The antibody Fv covers a patch of β-strands and flanking loops on a DUF3558 domain-containing protein from Lentzea guizhouensis, where hydrophobic side chains lie among arginines and acidic residues. Every structure is computed, and every verdict on binding comes from a prediction of interface quality, not a measurement.

Target sequence: MAALTACAGPPAAPAPTPTSTVTTTSPRIDVAHDLTDVDVCALLTAADVKGPFVRPPAPFAGPGTCEFRAPTGLRLGLVITQRSYDDAKPLVLNGSEQVIDGHSTWWATGSDGTMTHCDMVVALTADHVLEVRAEQYPMDVVRIGSQTRVQVQSVLSRLPRK

Starting design: VH: EVQLVESGGGLVQPGGSLRLSCAASGYISFLYIMHWVRQAPGKGLEWIGGIALGLGYSIFSPKFKGRFTISADTSKNTAYLQMNSLRAEDTAVYYCARNYGFFAMGYWGQGTLVTVSS VL: DIQMTQSPSSLSASVGDRVTITCRASSSDSDDDDHWYQQKPGKAPKLLIYSDTYLHSGVPSRFSGSRSGTDFTLTISSLQPEDFATYYCQQDSPYFTFGQGTKVEIK

The predicted pose of the binder on its target:
């Protein structure tokens, strides 16, 4: 008759102690940025898109927008808009949460069979977000998400701090 | 799977007014420009103007400035074309279109006919 | 006002022909992109080529776009029955001006 001799192997890590504190739904915003007088066309350099730029960065949809074009077939649009993170999230269909350099980010990728895209909404303040769209032609489903993340890191590093 | 549906077309007398609506479904980008483009019978496409829905910025072809206005209700994903002081030469199919990527008009409605006639 | 002049205004061609349509932007800087649309009678336009050279989703590879300065070209390498339509070029900024159209008809 054999008894189980190792049935009490090391316990799984202890269950986390329940916390009774109320958890807020506010987005994570680790760095307070000063968004007055920001020129979004200055937030990325040719090096950030593995340039040179195909043409000078310029608005695509009026003041406060900027499109960047790289010789790799990347096109990237930036804007800072006055809306809360939660109000902006529905603009990115089928998104997922991530955090980029301490900022809550809602993002998705997609493809139409010839071009891939990445959309991001990045929380900047309680009532402002960075909105990002990257398009890559020809398709690059493997890299577009990680490339866009790096470009957002560059943008965040260049935004003025309070 | 963006779909655009125009409405509000019809028969109107010279000097009258009409408001056209363009409702978008499947809309997933905050930076979209909604355009109004018309086509008179047997004629080519003519850009009227556009509005950046998220920013409220609008621009017009110089030909239409003053008589037509463009507005939007972003909560309804809808753009409007207000047409005043209508003339017989304003008779056309009016399309709404939305950009694909940043500039090209990649999504089009089916059009709505406006006929200006006594 | 920017004008886009298309040439020719119409052409007749046979299935299998190579077709070339040209647009020229008036006095405009060559920095602005050109886009190409196909329209069949009673239908809305469809985007074919965006930003001079990129094929829109689902557009067959027989379509191509190119530019030289302010001259923009749409080419159909081997015309098919479904390609008989009117084609428009369009410059996107600041006024999104359309060319007058080129009707491609069966010979």
């Amino acid at each position: 008759m054999a008894a189980l001799t190792a049935c009490a192997g090391p316990p799984a890590a202890p269950a986390p102690t329940p916390t009774s504190t109320v958890t807020t739904t506010s987005p994570r915003i680790d760095v307070a940025h000063d968004l007055t007088d920001v020129d979004v066309c200055a937030l990325l350099t040719a090096a950030d898109v593995k340039g040179p730029f195909v043409r000078p960065p310029a608005p695509f949809a009026g003041p406060g927008t900027c499109e960047f074009r790289a010789p790799t077939g990347l096109r990237l649009g930036l804007v800072i808009t006055q809306r809360s993170y939660d109000d902006a999230k529905p603009l990115v269909l089928n998104g997922s949460e991530q955090v980029i350099d301490g900022h809550s980010t809602w993002w998705a990728t997609g493809s139409d069979g010839t071009m891939t895209h990445c959309d991001m909404v990045v929380a900047l303040t309680a009532d402002h977000v960075l909105e990002v769209r990257a398009e890559q032609y020809p398709m690059d489903v493997v890299r577009i998400g990680s490339q866009t993340r790096v470009q957002v890191q560059s943008v965040l590093s260049r935004l003025p701090r309070k | 799977e963006v779909q655009l549906v125009e409405s509000g077309g019809g028969l109107v007398q010279p000097g009258g007014s009409l408001r056209l609506s363009c409702a978008a479904s499947g809309y997933i980008s905050f930076l979209y420009i909604m355009h109004w483009v018309r086509q008179a019978p047997g004629k080519g496409l003519e850009w009227i103007g556009g509005i950046a829905l998220g920013l409220g910025y609008s621009i017009f072809s110089p030909k239409f400035k003053g008589r037509f206005t463009i507005s939007a209700d972003t909560s309804k994903n809808t753009a409007y074309l207000q047409m005043n002081s209508l003339r017989a030469e304003d008779t056309a199919v009016y399309y709404c279109a939305r950009n694909y990527g940043f500039f090209a008009m990649g999504y089009w409605g089916q059009g709505t006919l406006v006929t200006v006639s006594s | 006002d920017i004008q886009m002049t298309q040439s020719p205004s119409s052409l007749s061609a046979s299935v299998g022909d190579r077709v070339t349509i040209t647009c020229r932007a008036s006095s405009s800087d060559s920095d602005d992109d050109d886009h190409w649309y196909q329209q069949k009678p009673g239908k809305a336009p469809k985007l074919l080529i965006y930003s001079d050279t990129y094929l829109h989703s689902g557009v067959p590879s027989r379509f191509s776009g190119s530019r030289s300065g302010t001259d923009f070209t749409l080419t159909i390498s081997s015309l098919q029955p479904e390609d008989f339509a009117t084609y428009y070029c369009q410059q996107d900024s600041p006024y999104f001006t359309f060319g007058q159209g080129t009707k491609v008809e069966i010979k």

Numbering runs sequentially along each chain. Residues marked heavy or light belong to the antibody, and all others to the target. Each step mutates the best design so far and is compared with it.

The first step changes light Ser93, which has no stable contact with the target, to Gly. The modelled interface is essentially unchanged, and the mutation is dropped. Glycine makes no lasting contact either.

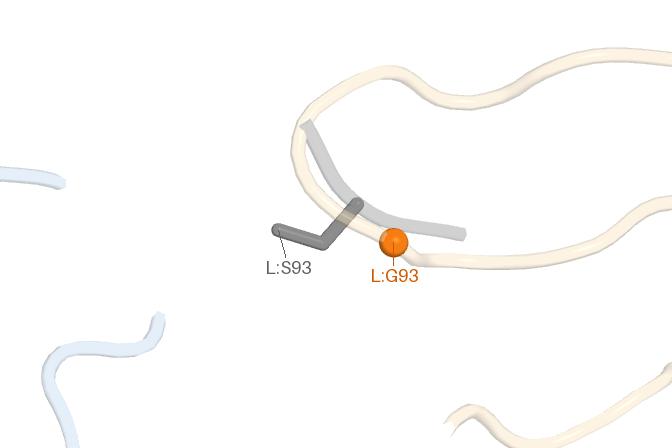
Light Ser93 to Gly, with no target residue near enough to draw; close-ups show old side chains gray, new ones orange and target residues blue. In every panel, a dashed line is a polar contact in that particular model; the description keeps to bonds found in a majority of the models.

Next come heavy Tyr100 to Gly, light Asp33 to Leu and light Tyr54 to Trp. The original residues respectively contact Asp112 and Met115, form salt bridges with Arg69 and Arg75, and rest against Tyr137. The variant is a poorer predicted binder and is discarded. Light Trp54 additionally reaches Pro138, but the salt bridges at light 33 vanish and heavy Gly100 only grazes the target, either of which could be costly.

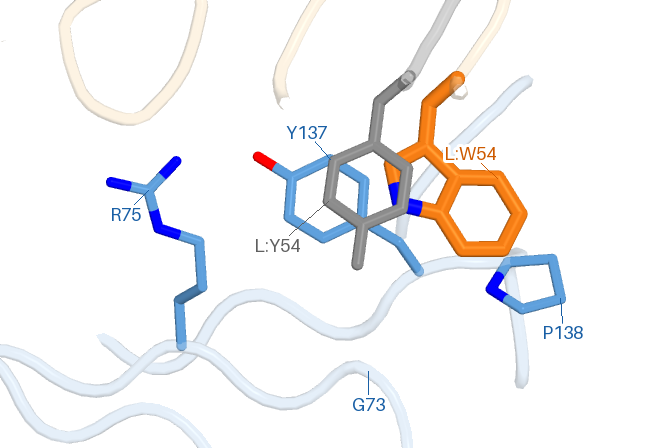
Light Tyr54 to Trp, beside Arg75, Tyr137 and Pro138.

The third step pairs heavy Tyr100 to Phe with light Ser51 to Ala, removing hydroxyls that bond to Asp112 and Arg75. The modelled interface improves, and both are kept. Heavy Phe100 lies against Asp112 and Met115, suggesting that the ring suffices there. Light Ala51 scarcely meets Arg75, while heavy Phe102 gains a backbone hydrogen bond to Glu135 and light Asp92 a salt bridge to Arg69.

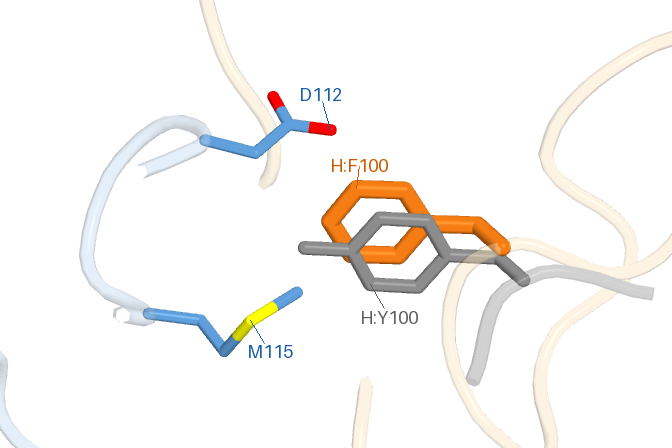
Heavy Tyr100 to Phe, beside Asp112 and Met115.

Heavy Tyr57 to Asn, heavy Phe102 to Asp and light Asp31 to Lys follow. The tyrosine covers the Ala61–Pro63 loop, the phenylalanine nestles among Phe60, Arg75, Gly77 and Arg133, and the aspartate brushes Arg55. Predicted binding is far poorer, and the variant is rejected. No reliable pose emerges, plausibly because two large packing surfaces disappear together.

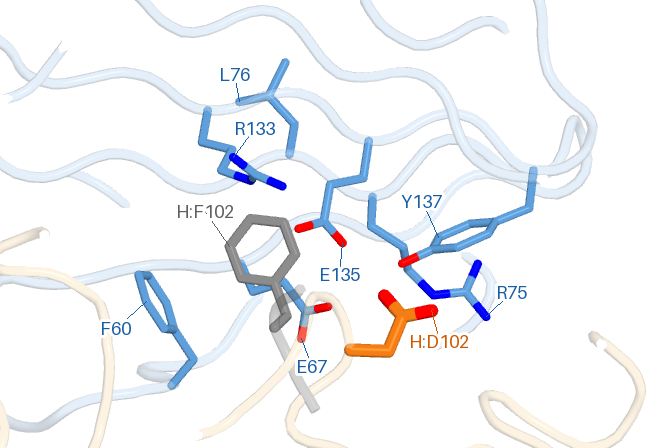
Heavy Phe102 to Asp, laid onto the earlier pose near Phe60, Arg75 and Glu135.

The fifth step changes heavy Gly54 to Ala, heavy Phe103 to Val and light Ser57 to Thr. Beforehand, the glycine backbone bonds to Arg83, the ring meets Glu67 and Arg69, and the serine skims Asp112. The modelled interface holds level, and nothing is retained. New hydrogen bonds from light Thr57 to Asp112 and Gly113 may offset the contacts lost at both heavy positions.

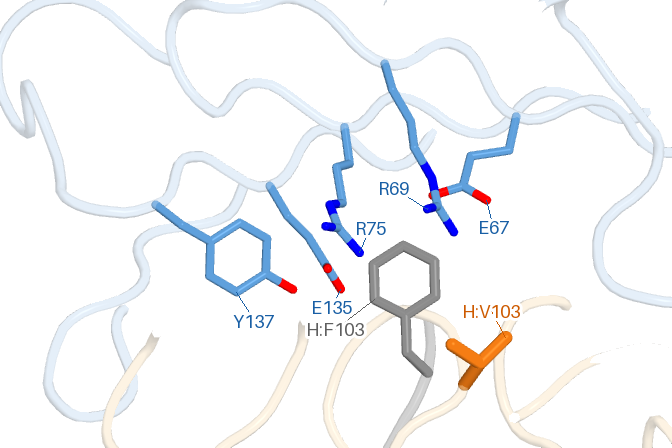
Heavy Phe103 to Val, near Glu67, Arg69 and Arg75.

Another combination takes heavy Ile33 to Phe, heavy Gly54 to Asp and heavy Phe100 to Tyr, at positions facing Ala61, Arg83 and Met115 respectively. The result is a comparable predicted binder and is set aside. Heavy Phe33 presses on Ala61, and heavy Tyr100 bonds to Asp112 and Thr114. Heavy Asp54 pairs with Arg83 and touches Leu91, but repulsion from Glu131 may cancel the benefit.

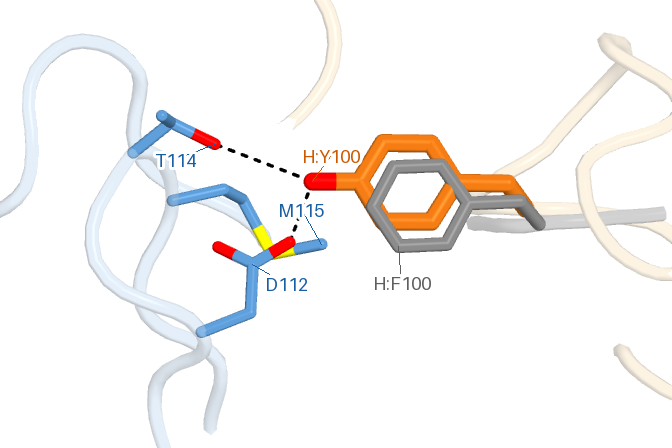
Heavy Phe100 to Tyr, beside Asp112, Thr114 and Met115.

In the seventh step, heavy Leu31 to Ile alters a contact with Phe60 and Arg133, while light Asp33 to Leu and light Asp92 to Glu alter salt bridges to Arg69 and, for light 33, Arg75. This is a better predicted binder, and all three carry forward. Heavy Ile31 keeps its partners, light Leu33 makes only glancing contact, and the longer light Glu92 reaches Arg75, perhaps standing in for the lost charge.

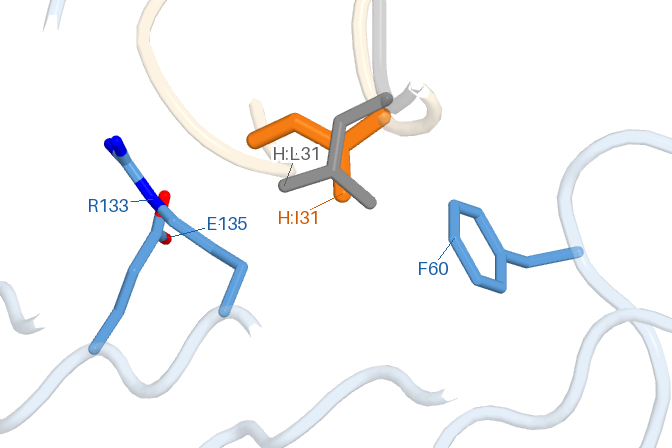
Heavy Leu31 to Ile, near Phe60, Arg133 and Glu135.

Heavy Tyr27 to Arg, heavy Ile33 to Phe and heavy Tyr57 to Asp then replace residues that rest on Leu93, graze Phe60 and cover Ala61–Pro63. The modelled interface deteriorates sharply, so none stays. Heavy Arg27 still meets Leu93, and heavy Phe33, tolerated earlier, meets Ala61. Suspicion falls on heavy Asp57, which retains only Gly62.

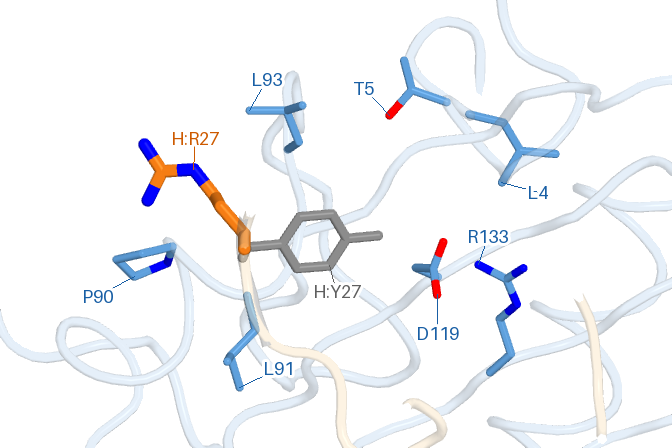
Heavy Tyr27 to Arg, near Leu91, Leu93 and Asp119.

The ninth step combines heavy Phe30 to Tyr, heavy Ile33 to Met and heavy Phe103 to Ser. The first spans Phe60, Gly77–Val79 and Glu131–Arg133, the second skims Phe60, and the third leans on Arg75 and Tyr137. A poorer predicted binder results and is dropped. Although heavy Ser103 bonds to Arg75, heavy Tyr30 shifts to Leu91 and Glu131, possibly because its hydroxyl fits the original site badly.

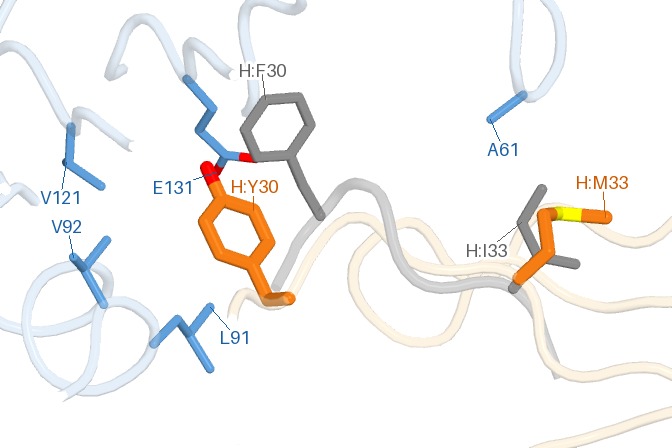
Heavy Phe30 to Tyr and Ile33 to Met near Ala61, Leu91 and Glu131, with the old binder laid onto the new pose.

Heavy Tyr57 to Gly and heavy Phe102 to Arg exchange the rings on Ala61–Pro63 and beside Phe60 and Gly77. The modelled interface deteriorates greatly, and both are rejected. Heavy Arg102 forms a salt bridge with Glu67 but loses Arg75, Gly77 and Arg133, while heavy Gly57 hardly reaches its loop. An ion pair apparently cannot repay so much lost packing.

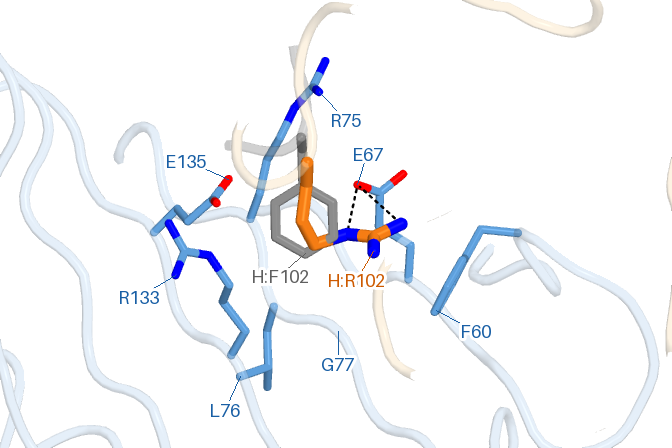
Heavy Phe102 to Arg, among Phe60, Glu67, Arg75 and Glu135.

The eleventh step makes heavy Ser29 to Asn, heavy Phe103 to Gly and light Asp31 to Ser. The serine has no stable partner, the ring meets Arg75 and Tyr137, and the aspartate touches Arg55 and, through its backbone, Arg69. Predicted binding improves, and all are adopted. Heavy Asn29 bonds to Asp119, light Ser31 settles against Val54, and light Tyr50 gains hydrogen bonds to the Thr114–Met115 backbone. These may outweigh the contacts heavy Gly103 gives up.

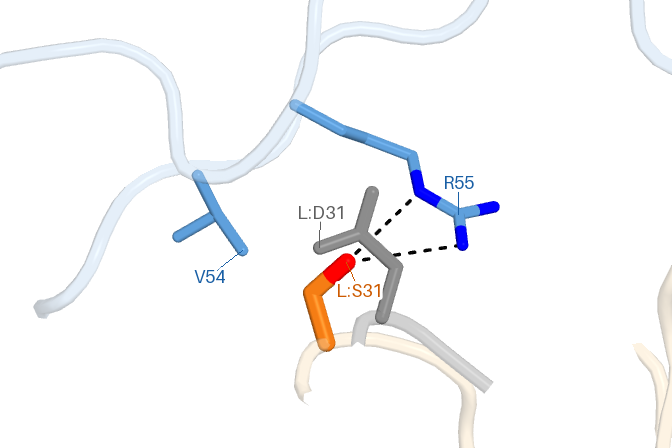
Light Asp31 to Ser, beside Val54 and Arg55.

Then come heavy Asn29 to Asp, heavy Tyr57 to Arg and light Tyr50 to Ala, at contacts with Asp119, Ala61–Pro63, and Thr114, Met115 and Tyr137 respectively. The variant is a much poorer predicted binder and is abandoned. Each position loses its hold, probably because heavy Asp29 repels Asp119 and neither of the other replacements mimics a flat ring.

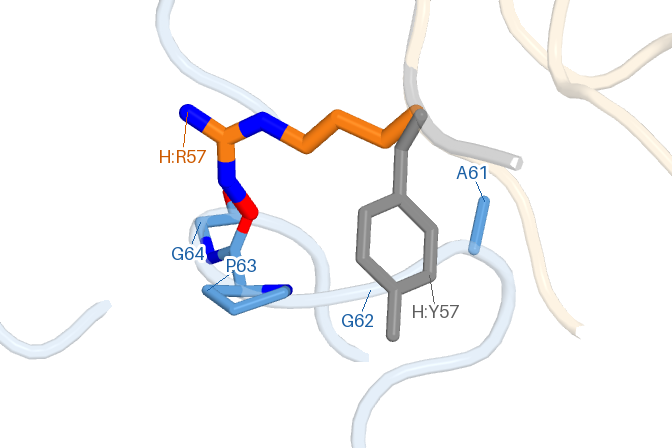
Heavy Tyr57 to Arg, beside Ala61, Gly62 and Pro63.

The thirteenth step changes heavy Gly54, now only brushing Arg83, to Leu. The modelled interface improves, and the mutation is kept. Leucine lies against Arg83 and Leu91, likely adding hydrophobic contact that alanine is too short to make, without aspartate's charge near Glu131.

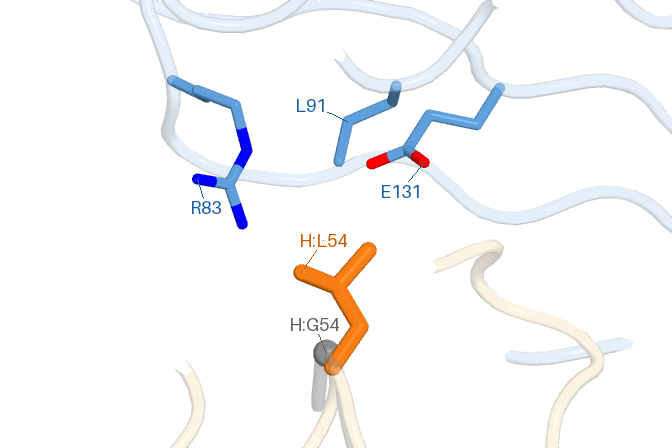
Heavy Gly54 to Leu, near Arg83, Leu91 and Glu131.

Light Ser31 to Tyr enlarges a residue that touches Val54 and bonds through its backbone to Arg69. Predicted binding hardly moves, so serine remains. The tyrosine finds no lasting partner, suggesting that these contacts contribute little.

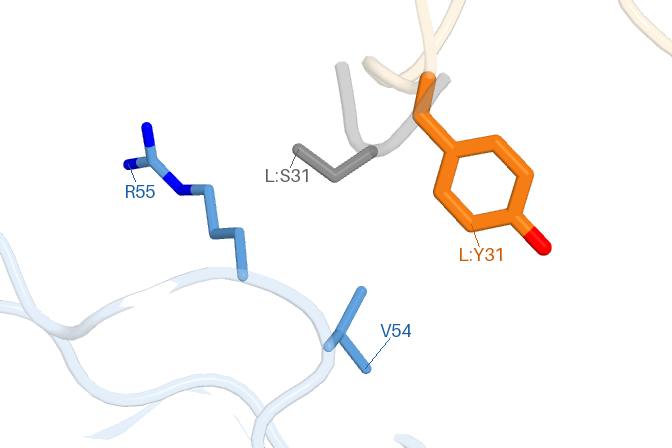
Light Ser31 to Tyr, near Val54 and Arg55.

The fifteenth step brings heavy Ile31 to Val, light Tyr54 to Phe and light Leu55 to Ile, where the originals meet Phe60 and Arg133, rest on Tyr137 and graze Thr114. The modelled interface deteriorates, and the set is discarded. Those contacts persist, light Phe54 adds Pro138 and heavy Phe102 loses Leu76, leaving no clear explanation.

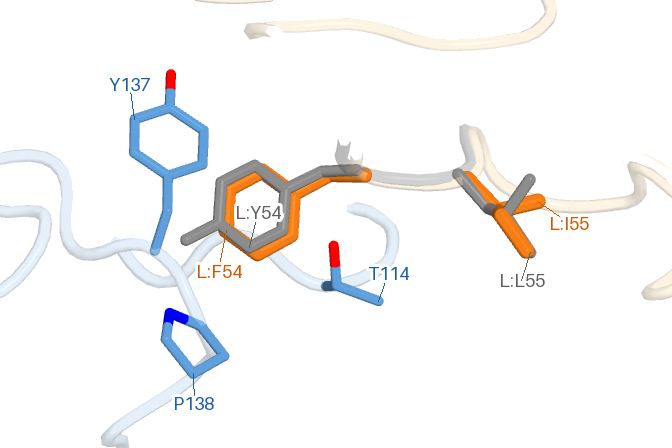
Light Tyr54 to Phe and Leu55 to Ile, near Thr114, Tyr137 and Pro138.

Heavy Phe30 to Tyr, heavy Gly101 to Lys and heavy Phe102 to Arg alter both rings beside Phe60 and Gly77, along with a glycine skirting Met115 and Glu135. This far poorer predicted binder is rejected. It has no dependable pose, perhaps because both anchors are disturbed and positive charges are introduced near the target's arginines.

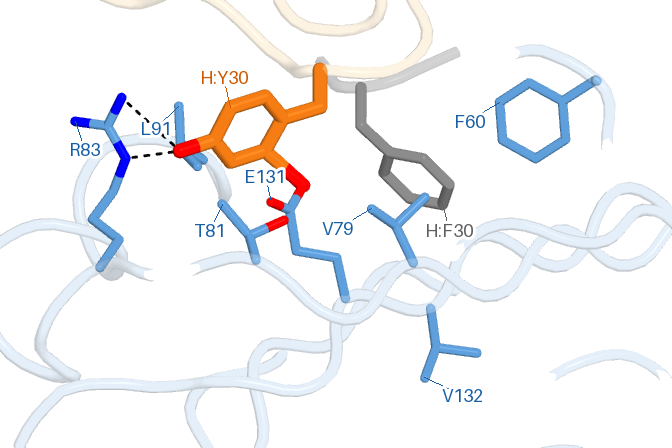
Heavy Phe30 to Tyr, near Phe60, Val79 and Glu131.

Light Leu33 to Phe replaces a side chain resting on Arg75. The modelled interface is about as good as before, and leucine stays. The ring also reaches Arg69, so extra bulk seems tolerated without being rewarded.

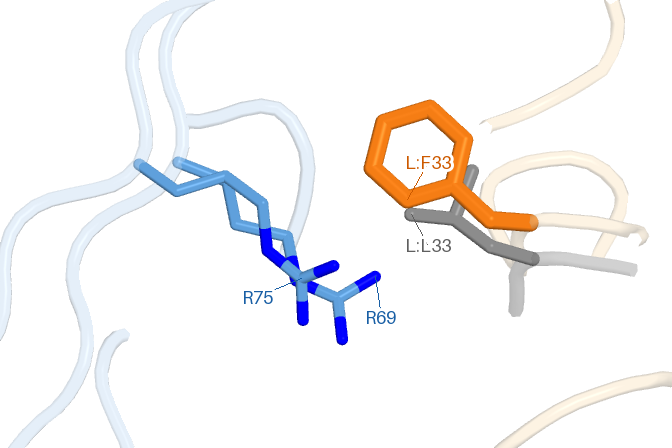
Light Leu33 to Phe, beside Arg69 and Arg75.

The best design overall comes from the thirteenth step. It is a far better predicted binder than the start, with a confidently modelled interface. It carries heavy Asn29, Ile31, Leu54, Phe100 and Gly103, and light Ser31, Leu33, Ala51 and Glu92.

Final design: VH: EVQLVESGGGLVQPGGSLRLSCAASGYINFIYIMHWVRQAPGKGLEWIGGIALLLGYSIFSPKFKGRFTISADTSKNTAYLQMNSLRAEDTAVYYCARNFGFGAMGYWGQGTLVTVSS VL: DIQMTQSPSSLSASVGDRVTITCRASSSDSSDLDHWYQQKPGKAPKLLIYADTYLHSGVPSRFSGSRSGTDFTLTISSLQPEDFATYYCQQESPYFTFGQGTKVEIK

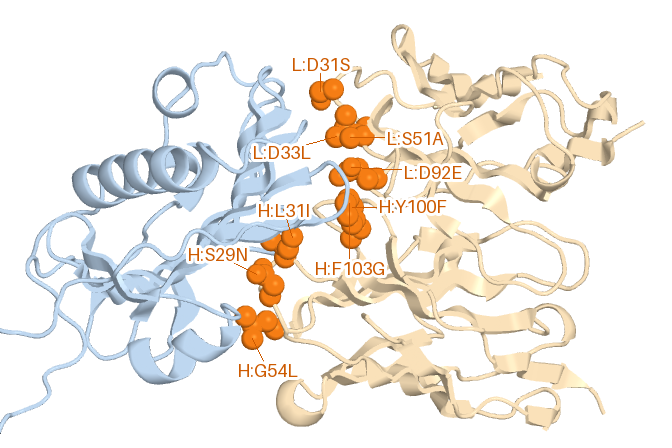
The final complex, with the target pale blue, the binder pale orange and side chains that differ from the start as orange spheres.

The predictions favor an aromatic core: heavy Phe30 and Phe102 on the surface around Phe60, Gly77 and Arg133, heavy Tyr57 over Ala61–Pro63, and a ring at heavy 100 against Met115. Around it, they favor leucine at heavy 54 beside Arg83 and Leu91, the only gain traced to a single mutation. More tentatively, they support a neutral hydrogen-bonding residue at heavy 29 for Asp119, an acid at light 92 for Arg69 and Arg75, and light Tyr50 and Tyr54 against Tyr137. Heavy 103 and light 31 appear forgiving. The changes to avoid are small or charged replacements at heavy 57, charges at heavy 102 and tyrosine at heavy 30, although each appears only alongside other mutations.